Mutational analysis of a nanobody against a bacterial GIY-YIG nuclease family protein

The target site poses a mixed chemical problem: an exposed β-strand offers backbone groups for pairing, greasy and aromatic side chains lie close to lysines and arginines, and a neighboring helix adds polar and acidic groups. A binder must satisfy all of these at once. The target is a GIY-YIG nuclease family protein from bacteria, and the binder is a nanobody, numbered sequentially along the chain shown.

Target sequence: MYYLYVLKSLKDGKLYIGSTSDLRRRLSGHNEGKVQSTKTRTPFKLKYYEAYSAEKDTRRREAALKKDGRVPAQLKKRLSESLQ
Starting nanobody sequence: QVQLQESGGGLEQPGGSLRLSCATSGVTFGILDIGWYRQAPGKQRELVATFYTGGTKNYADFVEGRFTISRDNAKNTVYLQMNGLRPEDTAVYYCHASRMPGVRGFVEDYWGQGTQVTVSS

Folding the sequences together gives this model.
Amino acid sequence: MYYLYVLKSLKDGKLYIGSTSDLRRRLSGHNEGKVQSTKTRTPFKLKYYEAYSAEKDTRRREAALKKDGRVPAQLKKRLSESLQ
Amino acid sequence: QVQLQESGGGLEQPGGSLRLSCATSGVTFGILDIGWYRQAPGKQRELVATFYTGGTKNYADFVEGRFTISRDNAKNTVYLQMNGLRPEDTAVYYCHASRMPGVRGFVEDYWGQGTQVTVSS
């Protein structure tokens, strides 16, 4: 299984979008400061994820969420509500 | 509804020990990832430890083996055993739980009200 995931930084309140084959291990890595791109933004909460059987679908979904206008409006609204 | 009730905070001397408890209610305990965060005055809230539903435990580097997270499924309670306390451990400690939505969806998360831990200098 491959996961697209969305984290919220408790430090800056902003999202981080990524993908992994092991969701809980990756989340632990972020919060232990072992991920270079996020180490200054710890800690994080997991807010949303999608599981796929194919890595390609996960990466396609990750790219879509990082670009405005490709995320279904309903998902964007729910992510905004979840962040409040 | 999920409810979290922390207890066990207090005042300790350096080198002392405290055991924090987080009692949960309103949901099947086994589907929660439960852990502890702390926040000192003027500082950002930081993760202390997490106990995942699969049994994996995660600790922040600053714990340095001094704290142990555990769970008692019969009591729906997660514990943080804090040994070797230092003045830097002074903070409000919050229980946090996450309910995972299966294959996809929003993660529901819940916070306790916090319990104060004070370690005299």
């Amino acid at each position: 299984m491959y996961y697209l995931y969305v984290l919220k930084s408790l430090k800056d309140g902003k999202l981080y979008i990524g993908s992994t084959s092991d969701l809980r291990r990756r989340l632990s890595g972020h919060n232990e400061g072992k991920v270079q791109s996020t180490k200054t933004r710890t800690p994080f909460k997991l807010k949303y994820y999608e599981a796929y059987s194919a890595e390609k679908d996960t990466r396609r979904r990750e790219a879509a969420l990082k670009k405005d206008g490709r995320v279904p409006a309903q998902l964007k609204k729910r992510l905004s509500e979840s962040l409040q | 509804q999920v409810q979290l009730q922390e207890s066990g905070g207090g005042l300790e001397q350096p080198g002392g020990s405290l055991r924090l408890s987080c009692a949960t209610s309103g949901v099947t305990f086994g589907i929660l990832d439960i852990g502890w965060y702390r926040q000192a005055p003027g500082k950002q809230r930081e993760l202390v430890a997490t106990f995942y539903t699969g049994g994996t435990k995660n600790y922040a580097d600053f714990v340095e083996g001094r704290f142990t997270i555990s769970r008692d499924n019969a009591k729906n309670t997660v514990y943080l055993q804090m040994n070797g306390l230092r003045p830097e451990d002074t903070a409000v400690y919050y229980c946090h739980a996450s309910r995972m939505p299966g294959v996809r969806g929003f993660v529901e998360d819940y916070w306790g009200q916090g319990t104060q831990v004070t370690v005299s200098s």

In the starting model, CDR3 of the nanobody ran along the target strand containing Leu46 to Ala51. Binder Val103, Gly105 and Val107 paired backbone to backbone with target Ala51, Tyr49 and Lys47, while binder Phe106 lay against target Tyr48, Leu75, Arg78 and Leu79. CDR2 faced the target helix carrying Arg24, Ser28 and Glu32. All structures and effects reported here are the expectations of a structure prediction model, not measurements, and may not reflect real binding.

1. The first variant combined N58Y in CDR2 with V103L in CDR3. It is predicted to be helpful, and both mutations entered the working design. Asn58 had rested on target Ser28 and Glu32, whereas Tyr58 moved to target Pro43. Leu103 kept the backbone pairing with target Ala51 and added side-chain packing on it. Elsewhere, binder Asp33 lost its salt bridge with target Arg24, and binder Leu32 gained contact with Arg24 and Leu46. The larger hydrophobic surface of leucine may have contributed, but the two mutations were not separated.

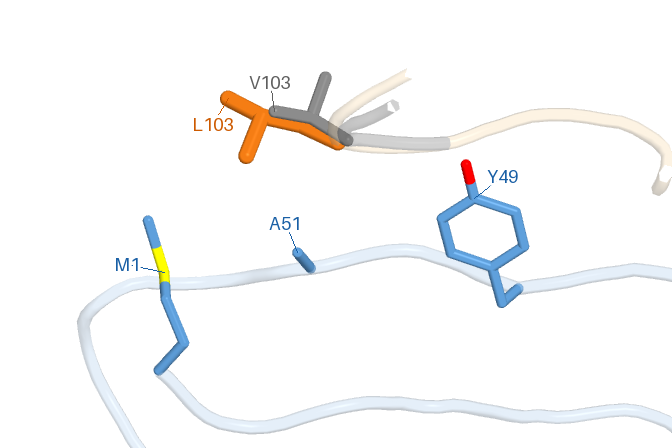
Close-up of V103L, with the old side chain in gray, the new one in orange, and target Met1, Tyr49 and Ala51 in blue. These views use one predicted model apiece and draw its polar contacts as dashes; a bond that most other predictions lack is treated as absent in the text.

2. The next variant carried M100Q and G102Y, both in CDR3. Computed binding went down sharply, and the working design was unchanged. Met100 had packed on target Leu23, Leu46 and Tyr49, and the backbone of Gly102 had hydrogen-bonded to Tyr49. The model could not place the variant reliably, so no replacement contacts can be described. Polar glutamine is probably a poorer match than methionine for the two leucines, although the effect of G102Y cannot be told apart.

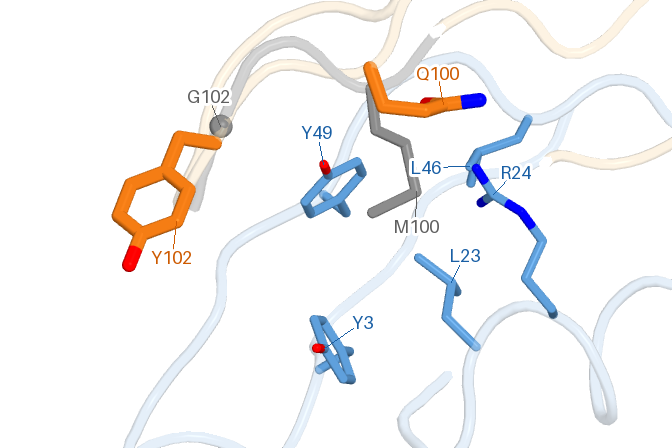
Close-up of M100Q and G102Y, with target Tyr3, Leu23, Arg24, Leu46 and Tyr49.

3. T28I in CDR1 was paired with D109Y near the end of CDR3. The variant is predicted to be beneficial and became the working design. By this stage Asp109 made only slight contact with target Lys47 and Ser82. Tyr109 packed on target Lys45 and Leu83, and its side chain hydrogen-bonded to the backbone of Leu46. Tyrosine can offer both an aromatic face and a hydroxyl, which plausibly suits this mixed patch. Residue 28 had no steady target contact before or after, so the contacts show no role for T28I.

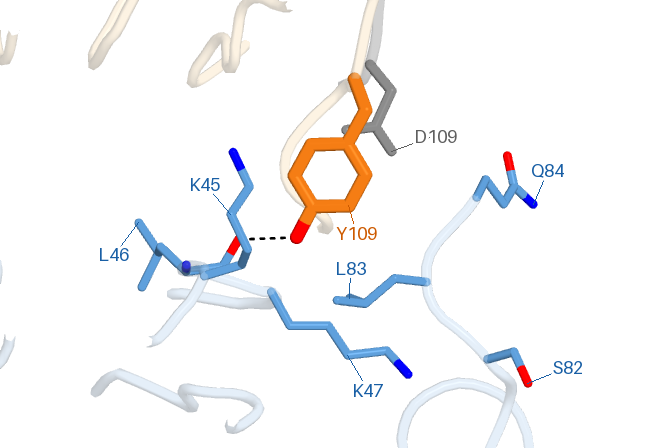
Close-up of D109Y, with target Lys45, Leu46, Lys47, Ser82, Leu83 and Gln84.

4. Y52L in CDR2 and R104T in CDR3 were introduced together. This variant is predicted to be strongly deleterious, and it was not carried forward. Tyr52 had packed on target Leu27 and Asn31 and hydrogen-bonded to Asn31; Leu52 touched Asn31 and Pro43 without that bond, probably because leucine has no hydroxyl. Thr104 still packed on target Glu50, as Arg104 had, and its side chain bonded to the backbone of Ala51. Binder Leu47 also lost its contacts with target Leu10 and Pro43.

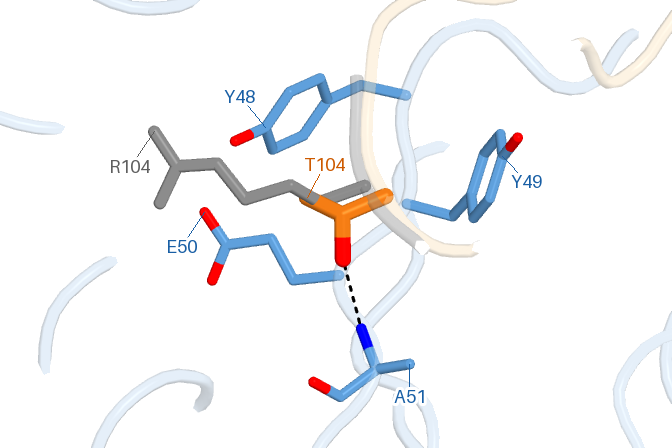
Close-up of R104T, with target Tyr48, Tyr49, Glu50 and Ala51.

5. Two tryptophans were placed in CDR3 by H96W and G105W. The pair is predicted to be severely harmful, and the working design stood. His96 had hydrogen-bonded to target Lys45, and Gly105 had paired backbone to backbone with Tyr49. Neither tryptophan could be positioned with confidence. A side chain this large may be hard to fit where glycine lay against the strand, but H96W could share the blame.

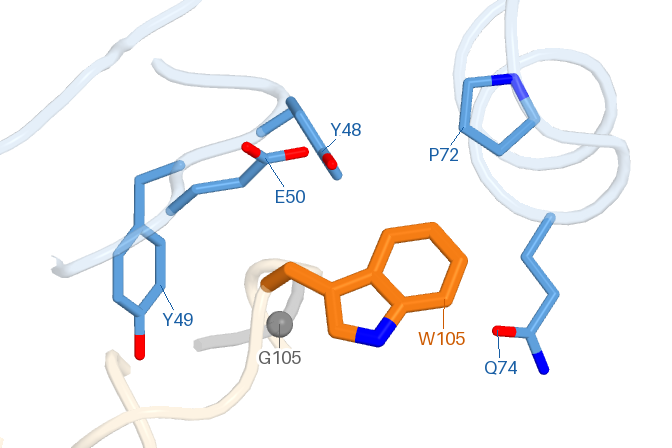
Close-up of G105W, with target Tyr48, Tyr49, Glu50, Pro72 and Gln74.

6. P101Y and V107T altered two more CDR3 positions. Computed binding fell by a large margin, so neither mutation was kept. Val107 had packed on target Leu46, Lys47 and Tyr49. Thr107 preserved the backbone pairing with Lys47 and bonded through its side chain to the backbone of Leu46, but packed only on Lys47. Tyr101 exchanged the packing of Pro101 on Tyr49 for a backbone hydrogen bond to the same residue. The more polar threonine may serve this partly greasy surface less well than valine.

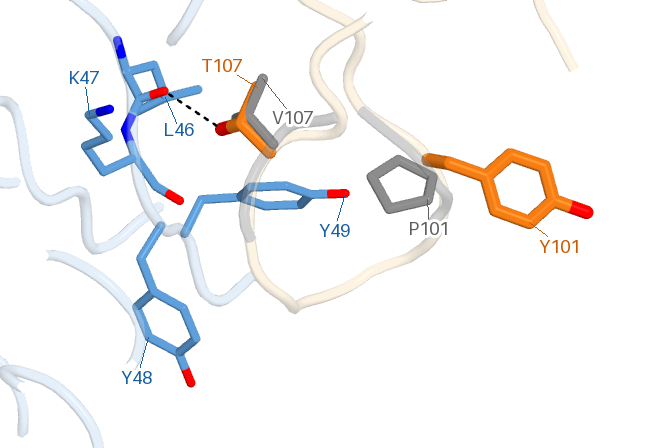
Close-up of V107T and P101Y, with target Leu46, Lys47, Tyr48 and Tyr49.

7. The triple variant L32I, P101I, G102Y changed CDR1 once and CDR3 twice. It is predicted to be highly deleterious, and the working design remained in place. Ile32 kept the contact of Leu32 with target Leu46 but lost the one with Arg24. Ile101 swapped packing on Tyr49 for a backbone hydrogen bond, and Tyr102 retained the backbone bond that Gly102 had made to Tyr49. Binder Tyr52 meanwhile lost its contact with Leu27 and its hydrogen bond to Asn31. These changes do not clearly account for so large a drop.

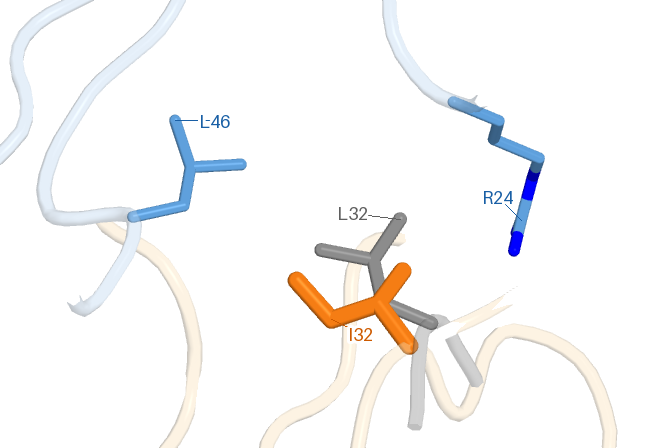
Close-up of L32I, with target Arg24 and Leu46.

8. Y52L was tested again, now with G102L and G105R. The combination is predicted to be very harmful and was set aside. The whole binder shifted on the target. Leu52 again lacked the hydrogen bond to Asn31, and Leu102 lost the backbone bond of Gly102 to Tyr49. Arg105 still paired with Tyr49 through its backbone. The bulk added at two glycines may have encouraged the shift, though the three mutations cannot be ranked.

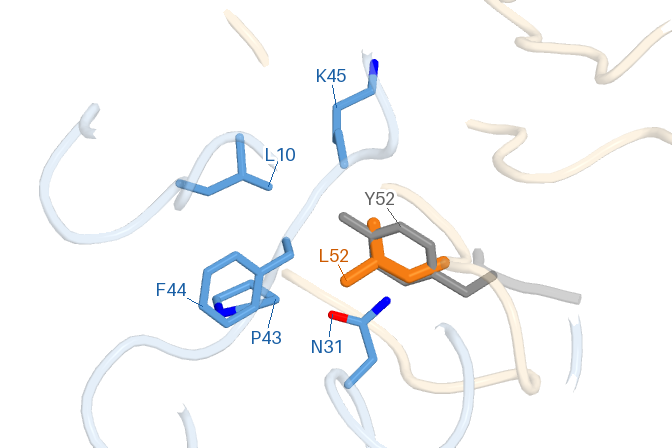
Close-up of Y52L, with the old binder laid onto the new pose and target Leu10, Asn31, Pro43, Phe44 and Lys45 shown.

9. P101V and V107Q returned to two CDR3 positions already examined. The expected effect is a large loss, leaving the working design as it was. Pro101 had packed on target Tyr49, and Val107 had combined packing on Leu46, Lys47 and Tyr49 with backbone pairing to Lys47. No dependable placement emerged for the variant. Glutamine is polar as well as larger than valine, which may disfavor it beside Leu46.

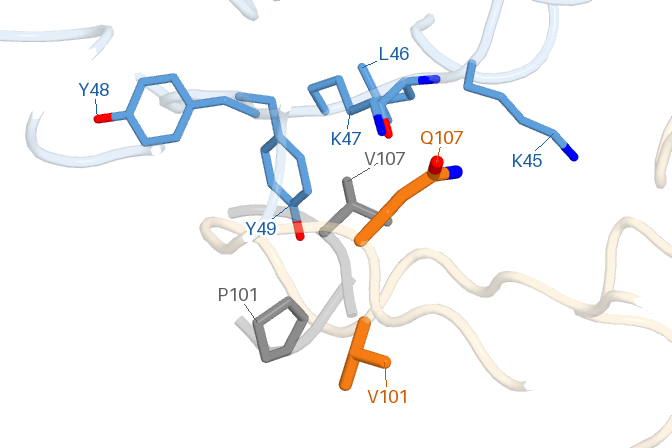
Close-up of V107Q and P101V, with target Lys45, Leu46, Lys47, Tyr48 and Tyr49.

10. L103F and F106E changed two CDR3 contact residues. Computed binding went down heavily, and the variant was dropped. Leu103 had packed on and paired with target Ala51, while Phe106 had covered Lys47, Tyr48, Leu75, Arg78 and Leu79. The model gave no trustworthy position for either new side chain. Charged glutamate is likely a poor substitute for phenylalanine against Leu75 and Leu79, even with basic residues nearby.

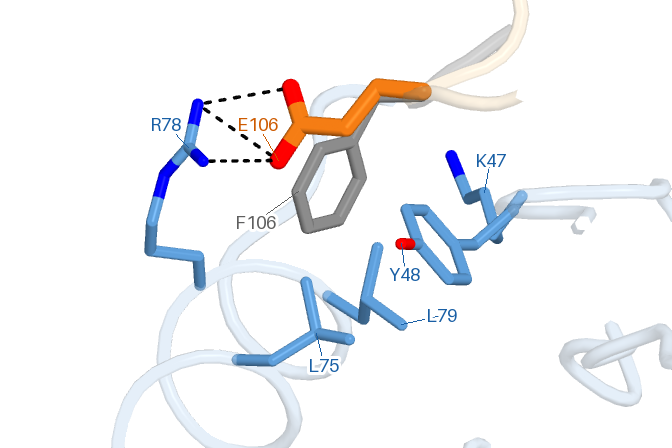
Close-up of F106E, with target Lys47, Tyr48, Leu75, Arg78 and Leu79.

11. Both Tyr52 and Tyr109 were replaced in the variant Y52A, Y109L. It is predicted to be markedly deleterious, and both tyrosines stayed in the working design. Ala52 kept only packing on target Asn31. Leu109 made slight contact with Lys47 and Ser82, in place of Tyr109's packing on Lys45 and Leu83 and its bond to the backbone of Leu46. Neither replacement has a hydroxyl, which fits the loss of both side-chain hydrogen bonds.

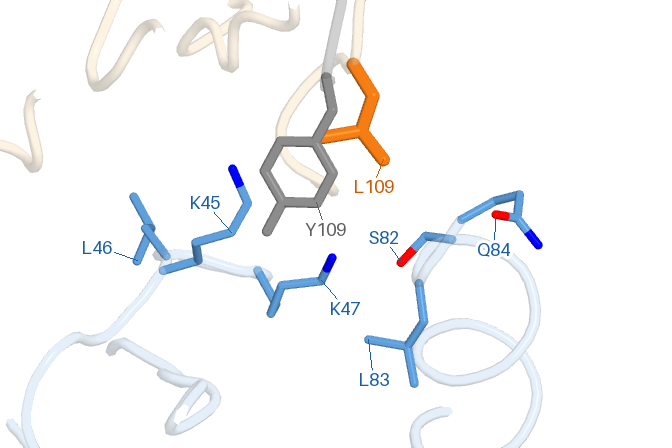
Close-up of Y109L, with target Lys45, Leu46, Lys47, Ser82, Leu83 and Gln84.

12. T53S in CDR2 was joined by S98Y and G102L in CDR3. A large harmful effect is predicted, and none of the three was retained. Thr53 had touched target Arg24 only lightly, Ser98 had hydrogen-bonded to Lys45, and Gly102 had supplied its backbone bond to Tyr49. The variant had no reliable modelled position. Added bulk at residues 98 and 102 is a possible cause, but the contacts cannot settle it.

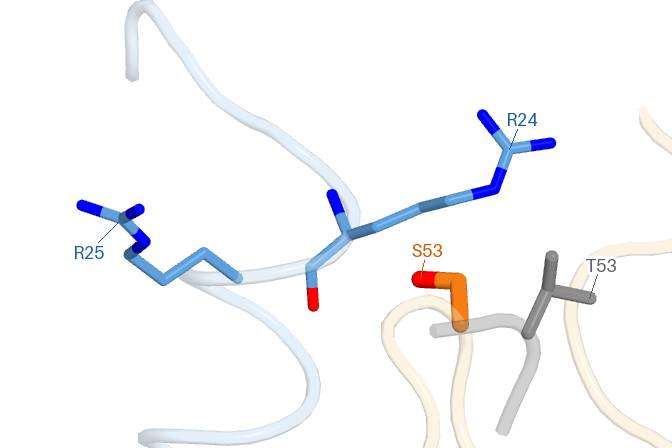
Close-up of T53S, with the variant laid onto the earlier design's pose and target Arg24 and Arg25 shown.

13. Three neighboring CDR2 residues changed in G54S, T56A, K57T. The variant is predicted to be helpful and became the working design. Gly54 had made no steady contact, whereas Ser54 hydrogen-bonded to target Ser28, plausibly through the hydroxyl that glycine lacks. Ala56 kept the contact of Thr56 with Glu32 but gave up Ser28. Thr57 grazed Glu32, where Lys57 had made no steady contact. Binder Tyr52 also gained packing on Ser28, and Met100 lost Leu46. The share of each mutation is unknown.

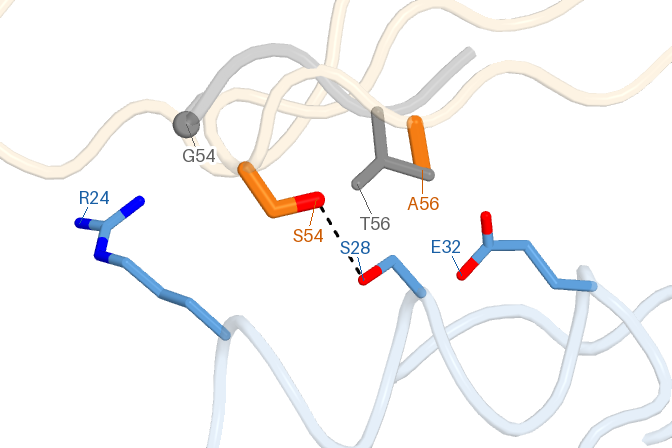
Close-up of T56A and G54S, with target Arg24, Ser28 and Glu32.

14. T53D, V107A and Y109D were combined. Computed binding dropped greatly, and the working design was retained. Asp53 replaced a hydrogen bond to target Arg24 with a salt bridge, and Asp109 formed one with Lys45. However, Asp109 gave up packing on Leu83 and the bond to the backbone of Leu46, while Ala107 kept packing only on Leu46, along with its backbone pairing to Lys47. Binder Asp33 also lost its salt bridge with Lys45. The added charge probably did not repay the lost packing.

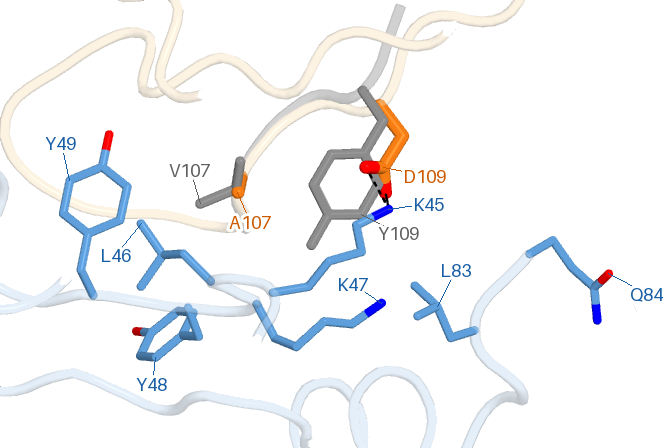
Close-up of V107A and Y109D, with target Lys45, Leu46, Lys47, Tyr48, Tyr49, Leu83 and Gln84.

15. The variant T53F, F106I, Y109Q altered one CDR2 and two CDR3 contacts. It is predicted to be severely deleterious and was not adopted. Thr53 had hydrogen-bonded to target Arg24, Phe106 had covered the Tyr48, Leu75 and Leu79 patch, and Tyr109 had bridged Lys45, Leu46 and Leu83. None of the replacements was placed with confidence. Isoleucine is greasy but smaller than phenylalanine and not aromatic, so it may cover the patch less well.

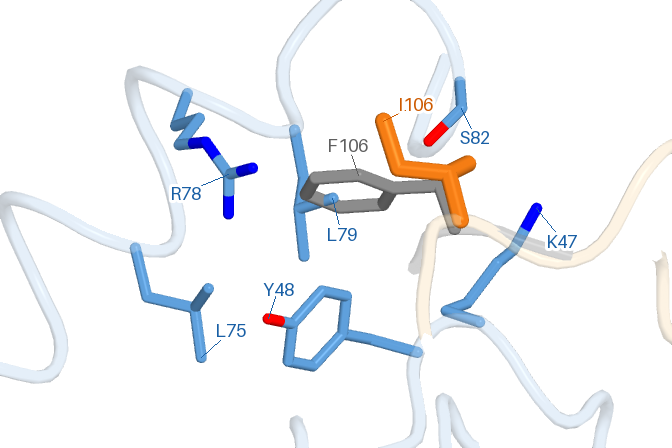
Close-up of F106I, with target Lys47, Tyr48, Leu75, Arg78, Leu79 and Ser82.

16. A56H in CDR2 was combined with G105S in CDR3. The pair is predicted to be strongly harmful, and the working design was left unchanged. His56 moved from target Glu32 to Ser28. Ser105 maintained the backbone pairing of Gly105 with Tyr49 and even packed on that residue. Binder Asp33 and Ser98 lost their polar contacts with Lys45, and Tyr52 lost Ser28. These losses fit a weaker predicted interface but do not fully explain the size of the effect.

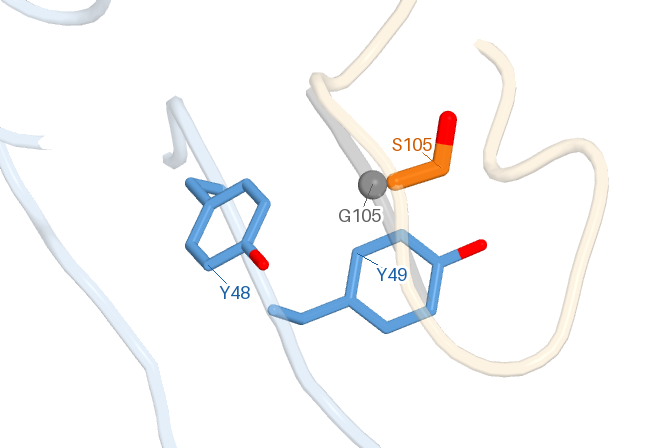
Close-up of G105S, with target Tyr48 and Tyr49.

The best design overall was the working design established by variant 13. It carries T28I, G54S, T56A, K57T, N58Y, V103L and D109Y, and its computed binding is far better than that of the starting nanobody.

Final nanobody sequence: QVQLQESGGGLEQPGGSLRLSCATSGVIFGILDIGWYRQAPGKQRELVATFYTSGATYYADFVEGRFTISRDNAKNTVYLQMNGLRPEDTAVYYCHASRMPGLRGFVEYYWGQGTQVTVSS

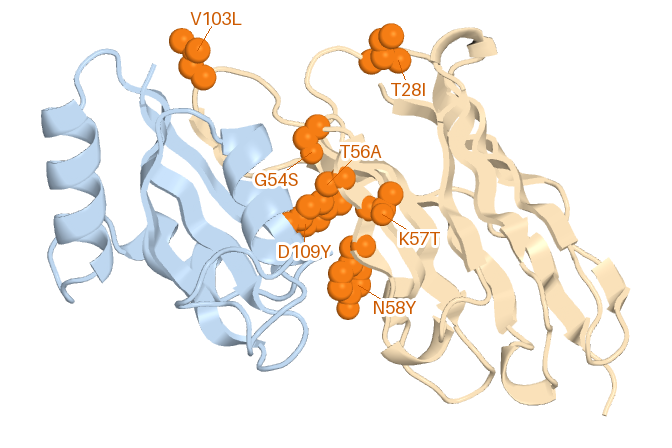
The whole final complex, with the target in pale blue, the binder in pale orange, and the side chains that differ from the start as orange spheres.

What this target wants from a binder, according to the predictions, is a CDR3 that pairs with its exposed strand while filling the surface on either side. Binder residues 103, 105 and 107 carry the pairing, but pairing alone was not enough: several variants kept it and still fared far worse. The predictions favor leucine at 103, a compact hydrophobic valine at 107, and a large aromatic phenylalanine at 106 over target Tyr48, Leu75 and Leu79. Threonine, glutamine and alanine at 107, and glutamate and isoleucine at 106, all appeared in losing combinations.

Tyrosine is favored at 109, where it joins target Lys45, Leu46 and Leu83, and at 52, where it packs and hydrogen-bonds at Asn31. Around the helix, small polar residues at 53 and 54 suit Arg24 and Ser28, and alanine at 56 sits against Glu32. Gly102 and Gly105 are best left alone, as is Pro101, since every replacement tried there came with a large predicted loss. Extra charge is a poor trade when it costs packing. Because every variant changed at least two residues, these preferences are inferences about positions in company, not proof of what any single mutation does.